# Substitutions in a helical minibinder against a STAS/SEC14 domain protein

The target is a STAS/SEC14 domain-containing protein from Stappiaceae. Its binding site is a largely helical, hydrophobic surface with arginines and a neighboring loop.

Target sequence: MIEHLTSFPDYVVAVRASGEVTRADYVQTVVPAAEAAMAKHIKVRVLIQIEDDANPSMGLILEDAVFGTRHLMSWGRIAIVSDADWVKRAYAFIRPIMPFELKLFSKAEAEEARVWITEDETAGNG

Starting binder, 63 residues: SEEEILELLEELIEESKKVRKEYIKKAKNSGKDSERIKKVAKTLEIWIKLARPIAKFIKNENN

Predicted structure:
């Protein structure tokens, strides 16, 4: 399932993924939130908390790839919060080729992720 | 479903082609960022070249 986290500024799309994560979850939760943010902001930031039990379907992975590629120029910063080993491996492979800042945080670093994804450009030098 | 997966693969190929063209165009007008933009465009080209035979293989296995 995907849960929209609403305690962030409107330029940040924050979600939690847990259990079975489907294409329908993405289209119903992530896409509308991201489009709403893009309607108001040239650059949109994303925070994705991936729980240890998260199991993404192939349909989810491909839908995320399609939507993310369609709007590739709209992403500012993306924070991934997870301890999952498959997330660490995916991050290492994808990070070097993305045109936006992409950072992986452990679950213990969740507060650091929140600070980083919400900081303004004057603080972003750190 | 396999048909859903095939549809998404084909859509990914089309989006990647469109975005790659836009990145190549931007790279010509971008100073400091042009290297990073060109790298992304090249990665998208490689992605397209790999995704096409996978989609075709899935079609043949299901038909």
């Amino acid at each position: 399932m995907i849960e929209h986290l609403t305690s962030f500024p409107d330029y940040v799309v924050a979600v939690r993924a847990s259990g079975e994560v489907t294409r329908a979850d993405y289209v119903q939760t992530v896409v509308p939130a991201a489009e709403a943010a893009m309607a108001k902001h040239i650059k949109v930031r994303v925070l994705i908390q991936i729980e240890d039990d998260a199991n993404p379907s192939m349909g989810l992975i491909l839908e995320d790839a399609v939507f993310g590629t369609r709007h590739l120029m709209s992403w500012g910063r993306i924070a991934i919060v997870s301890d999952a080993d498959w997330v660490k491996r995916a991050y290492a492979f994808i990070r070097p080729i993305m045109p936006f800042e992409l950072k992986l945080f452990s679950k213990a670093e969740a507060e650091e992720a929140r600070v980083w994804i919400t900081e303004d450009e004057t603080a972003g030098n750190g | 479903s396999e048909e859903e997966i095939l549809e998404l693969l084909e859509e990914l190929i089309e989006e990647s082609k469109k975005v790659r063209k836009e990145y190549i165009k931007k790279a010509k007008n971008s100073g400091k960022d042009s290297e990073r933009i060109k790298k992304v465009a090249k990665t998208l080209e490689i992605w397209i070249k790999l995704a096409r035979p996978i989609a075709k293989f899935i079609k043949n296995e299901n038909n």

All structures and binding changes here are computed predictions, with no measurement to confirm them.

The binder's first helix lays I5, L8, L9 and L12 along the target stretch from M58 to V66. Binder E4 forms a salt bridge with target R23, as do binder E11 and E15 with target R70. The second helix reaches target I97 and P99. Each variant is made from, and compared with, the best design so far.

## 1. L8V/K26R/R36Q

Should the binder carry L8V/K26R/R36Q, its affinity is predicted to fall sharply. Beforehand, binder L8 rests against target R23, G59, L62 and E63, K26 meets target M73, and R36 hydrogen-bonds to the target's P99 backbone. The variant has no reliable modelled pose. Valine may be too short to replace L8, but the substitutions cannot be separated.

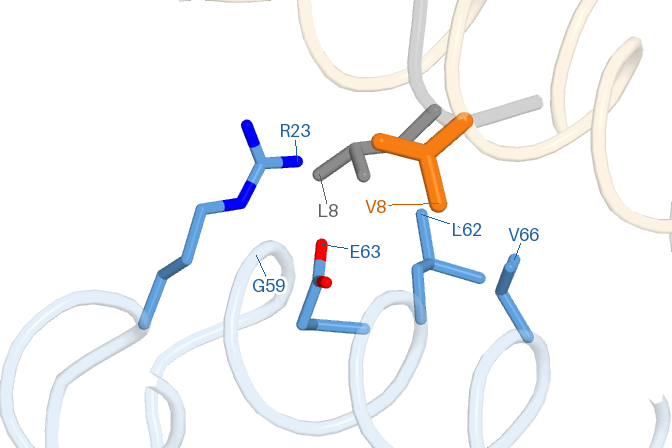
L8V near target R23, G59, L62, E63 and V66, with the old side chain gray, the new one orange and target residues blue. In every panel, a dashed line is a polar contact in that particular model; the description keeps to bonds found in a majority of the models.

## 2. L6I/V40A

The L6I/V40A variant is thought to leave the binder less able to bind. Binder position 6 has no lasting target contact with either residue. In the second helix, A40 still touches target P99, while binder V19 loses target L72. Alanine's smaller hydrophobic surface is a plausible cause.

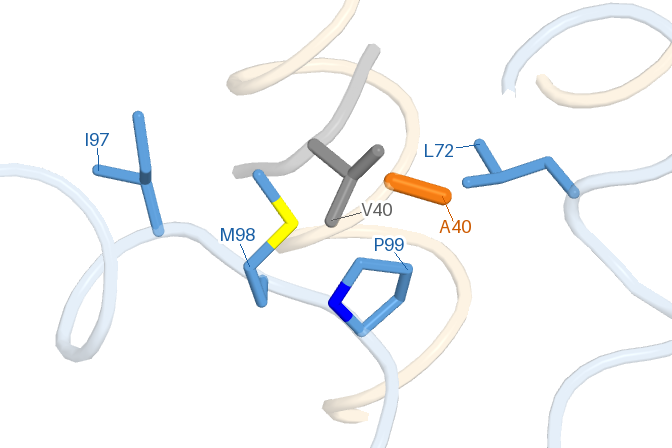
V40A beside target L72, I97, M98 and P99.

## 3. E15L/S16D/R36L

For E15L/S16D/R36L, the predicted outcome is a large loss of affinity. No dependable pose emerges. Leucine can supply neither binder E15's salt bridge to target R70 nor binder R36's hydrogen bond to the target backbone. S16D also puts a charge where serine only grazed target T69. Any of these could contribute.

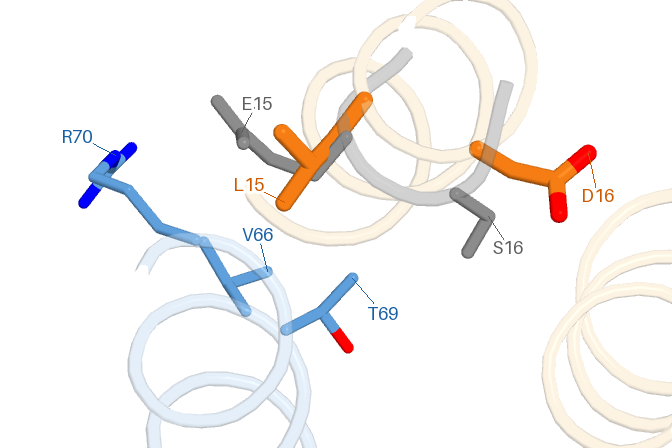
E15L and S16D with target V66, T69 and R70.

## 4. E7A/V40A

With E7A/V40A, affinity is expected to fall. Binder position 7 stays clear of the target. A40 trades target P99 for L72, and binder L44 gains target T69, suggesting that the second helix resettles. V40A has now accompanied two different substitutions outside the interface, making it the likelier cause of both losses.

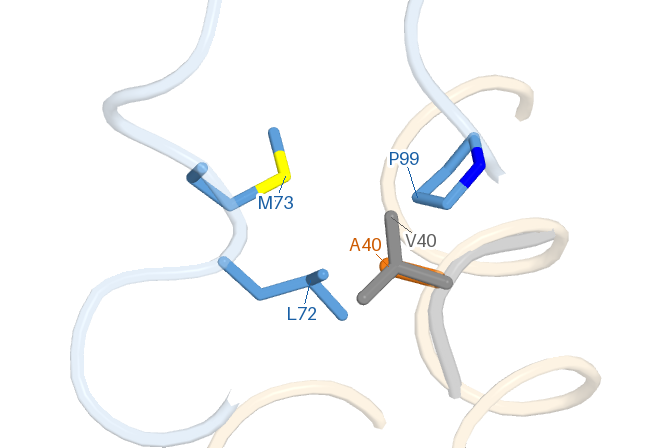
V40A near target L72, M73 and P99, with the old binder laid onto the new pose.

## 5. I5D/V40A

The I5D/V40A variant is predicted to bind less well. Binder I5 had leaned on target M58 and L62, and V40 on target P99. Both helices give up hydrophobic surface, but the new pose is too uncertain to interpret, and the loss need not come from the aspartate.

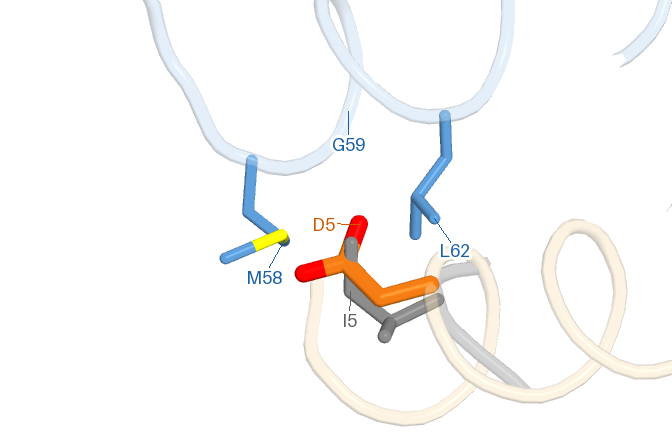
I5D beside target M58, G59 and L62.

## 6. S16A/K18R/W47I

For S16A/K18R/W47I, the prediction is a large gain of affinity. Binder A16 brushes target T69 as serine did, and I47 now brushes it too, whereas tryptophan made no stable contact. R18, previously a lysine out of contact, approaches the like charge of target R70, which hardly explains a gain.

Elsewhere, binder K39 and T43 gain target P99 and binder L44 gains target L72, while binder V19 loses target T69 and L72. Removing the bulky tryptophan may let the second helix sit closer, and alanine favors helix formation, but neither is tested alone. All three substitutions are carried forward.

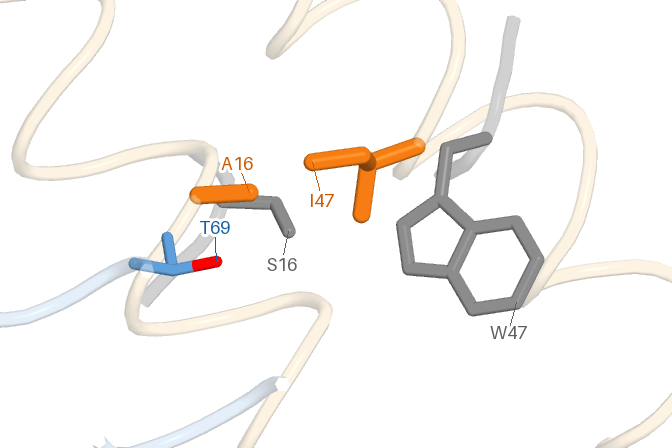
W47I and S16A around target T69.

## 7. L8F/E15L

Should the binder carry L8F/E15L, its modelled affinity drops steeply. No trustworthy pose is found. A rigid ring may fit poorly in binder L8's space by target G59 and L62, and L15 cannot pair with the charge of target R70. Both positions also changed in earlier large losses, though never alone.

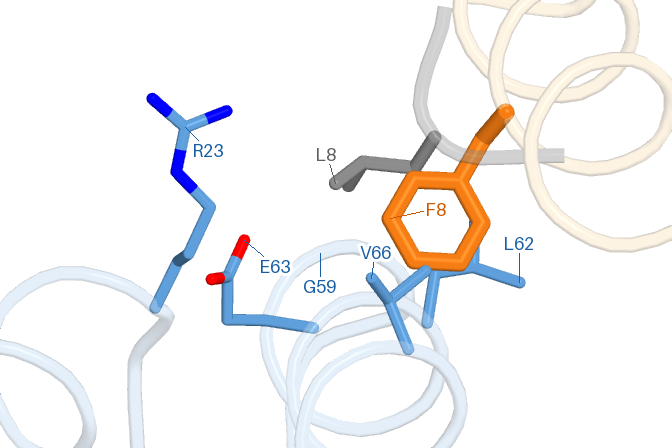
L8F among target R23, G59, L62, E63 and V66.

## 8. Y23S/K39R/I47V

The Y23S/K39R/I47V variant is thought to leave the binder better able to bind. Binder R39 keeps lysine's contact with target P99 and adds a hydrogen bond to the target's M98 backbone, a role that suits arginine's long, hydrogen-donating side chain. S23 gives up tyrosine's contact with target M73, and V47 withdraws from target T69.

Meanwhile, binder L12, V19 and T43 gain target T69, R70 and L72, respectively. Smaller side chains may allow a closer fit overall. This becomes the best design so far.

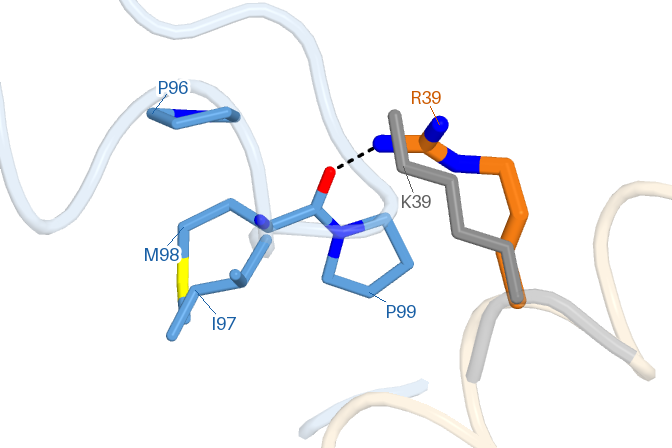
K39R beside target P96, I97, M98 and P99.

## 9. R36Q/I37L

For R36Q/I37L, the predicted outcome is a gain of affinity. By this stage, binder R36 lies near the like charge of target K43. Neutral glutamine removes that likely repulsion and lightly touches target K43 and P99. Binder L37 makes a hydrophobic contact with target M73 that isoleucine lacked.

Either could help, and both are kept. R36Q also appeared in variant 1, a reminder that a combination's result need not apply to each member.

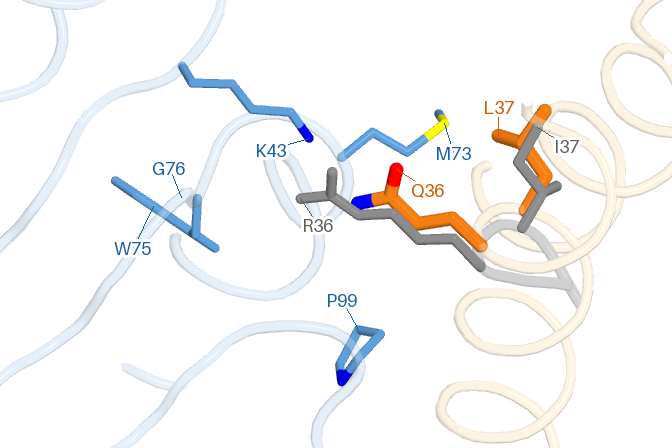
R36Q and I37L with target K43, M73, W75, G76 and P99.

## 10. S23Y/K26E/A41I

With S23Y/K26E/A41I, affinity is predicted to fall. Binder Y23 presses against target M73, which serine only skimmed. E26 loses lysine's faint contact there, and position 41 remains out of contact. Binder V19, L37 and L44 lose target R70, M73 and T69, respectively, while binder T43 gains target I97. Tyrosine may win its own contact by displacing others.

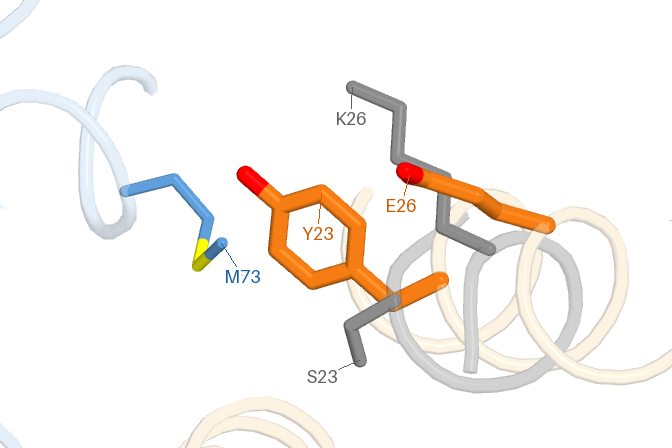
S23Y and K26E near target M73.

## 11. I5D/R39K

The I5D/R39K variant is expected to bind about as well as the best design so far, which stays unchanged. Binder D5 still lies against target M58 and L62, and K39 against target P99, though binder E4 loses its salt bridge to target R23. Position 5 may tolerate charge because it is near the helix end. Arginine appears dispensable at position 39, unless the two effects cancel.

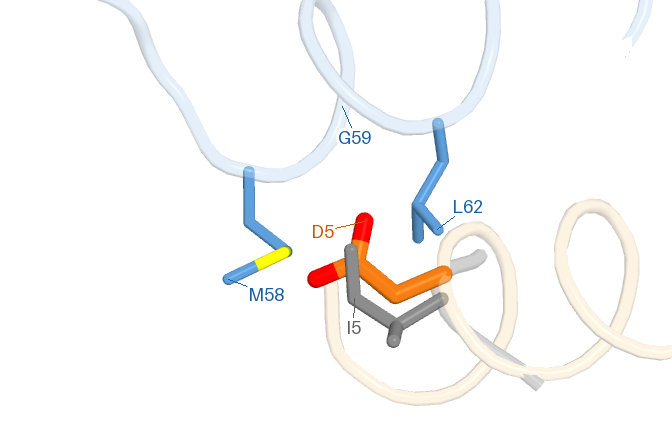
I5D next to target M58, G59 and L62.

## 12. L12M/S23L/R39I

For L12M/S23L/R39I, a large loss of affinity is predicted. The pose is unresolved. Binder L12 had covered target A65, V66 and T69, a patch that flexible methionine may fill less well. L23 adds bulk near target M73, and branched I39 replaces a long, charged side chain beside target P99. Their shares of the loss are unknown.

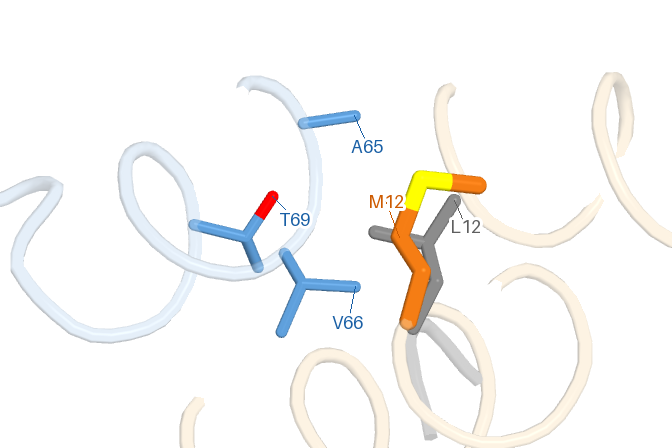
L12M with target A65, V66 and T69.

## 13. L8H/L9I/L50I

Should the binder carry L8H/L9I/L50I, its affinity is expected to decline. Binder H8 and I9 both retain target L62, but H8 loses leucine's contact with target R23, and binder E4's salt bridge to that arginine disappears. In the second helix, I50 gives up target F93 and L44 loses target T69. Leucine's shape may matter at 8 and 50, since even its isomer misses target F93.

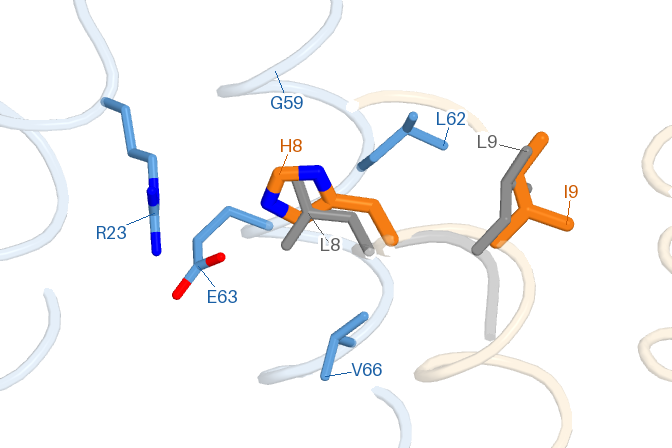
L8H and L9I near target R23, G59, L62, E63 and V66.

## 14. I5D/S23Y

The I5D/S23Y variant is thought to leave the binder far less able to bind. Binder D5 keeps target M58 and L62. Y23 again settles against target M73, and binder T43 gains target I97, while binder V19, L37 and V40 lose target R70, M73 and L72, respectively. Because I5D was tolerated in variant 11, tyrosine is the stronger suspect.

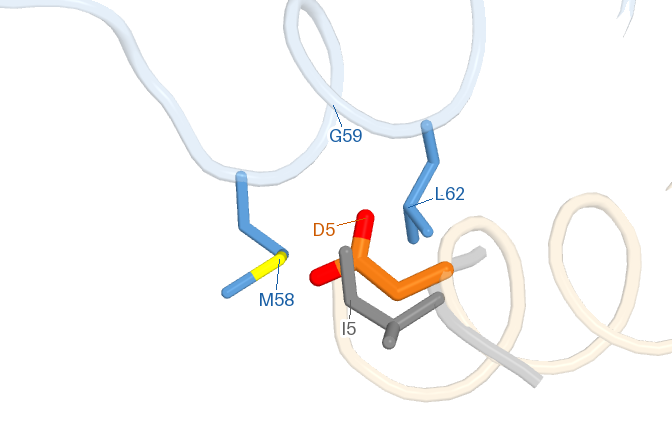
I5D alongside target M58, G59 and L62.

## 15. L12M/R39Y/V40A

For L12M/R39Y/V40A, the predicted outcome is a steep loss of affinity. Binder M12 keeps target A65 but loses V66 and T69. A40 keeps target P99 but loses L72 and M73. Y39 leaves target P99 for I97 and a hydrogen bond to the P96 backbone.

Binder T43 shifts from target L72 to I97, and binder L44 and L50 lose target T69 and F93. The new hydrogen bond apparently cannot offset thinner hydrophobic contact along both helices.

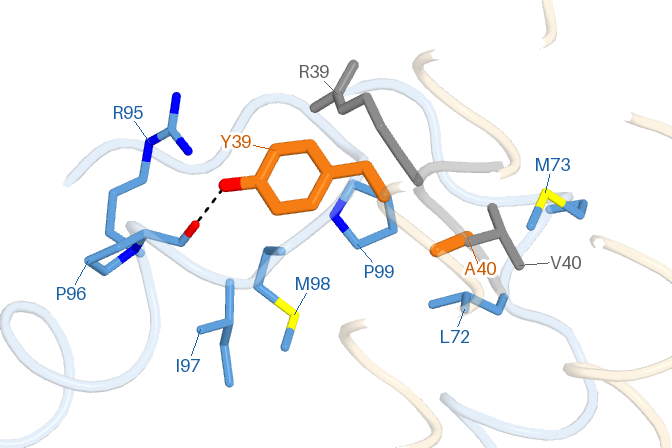
R39Y and V40A with target L72, M73 and R95 through P99.

## 16. L8F/E22Y/I46V

With L8F/E22Y/I46V, computed affinity falls sharply. Binder F8 retains target R23 and L62, V46 retains target I97, and Y22 firms up glutamate's slight contact with target M73. However, binder I5 and L9 both lose target L62, and binder E4's salt bridge breaks. The larger ring at position 8 may pry the start of the first helix away, although the other substitutions could contribute.

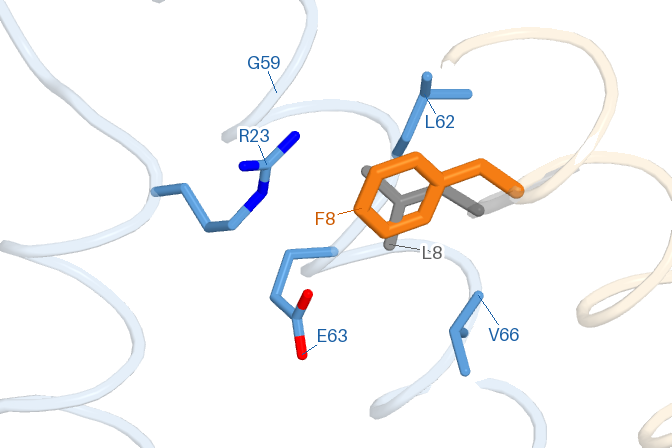
L8F beside target R23, G59, L62, E63 and V66.

## 17. S23Y/R39K

The S23Y/R39K variant is predicted to bind much less well. Binder K39 only grazes target P96 and P99. Binder Y23 and K26 engage target M73 as L37 and V40 lose it. Once again, binder V19 loses target R70 and binder T43 gains target I97.

I5D and R39K are tolerated together, yet each gives a large predicted loss with S23Y. This points to tyrosine crowding the second helix away from target M73.

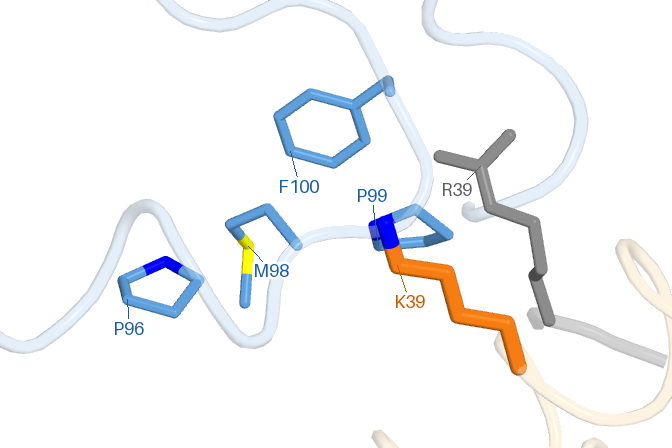
R39K near target P96, M98, P99 and F100.

## The resulting design

The best design overall is variant 9, which differs from the start by S16A/K18R/Y23S/R36Q/I37L/K39R/W47V. It has a confidently modelled interface and is predicted to bind far better than the starting binder.

Final sequence: SEEEILELLEELIEEAKRVRKESIKKAKNSGKDSEQLKRVAKTLEIVIKLARPIAKFIKNENN

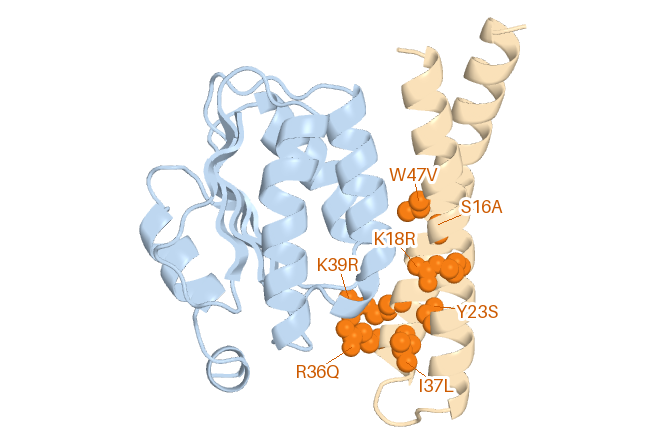
The final complex, with the target pale blue, the binder pale orange and side chains that differ from the start as orange spheres.

## What the predictions favor

On the first helix, the predictions favor leucine at binder position 8, against target R23 and L62, and at 12, across target A65, V66 and T69. Binder L9 adds contact with target L62. Acidic residues at 4, 11 and 15 complement target R23 and R70, while position 5 appears more forgiving.

On the second helix, they favor medium-sized hydrophobic side chains: binder L37 at target M73, V40 between target L72, M73 and P99, L44 at target T69 and L72, I46 at target I97, and L50 at target F93. Binder T43 touches target L72 and P99 and hydrogen-bonds to the target's I97 backbone. Arginine or lysine can serve at 39, with neutral glutamine at 36 near target K43 and small residues at 16, 23 and 47.

They disfavor bulk at binder position 23 most clearly, followed by alanine at 40 and the replacements tried for L8, L12 and E15. These preferences are inferred from combined substitutions. Across them, the favored side chains are those that let both helices lie against the target together, and a new contact is worth little if it displaces its neighbors.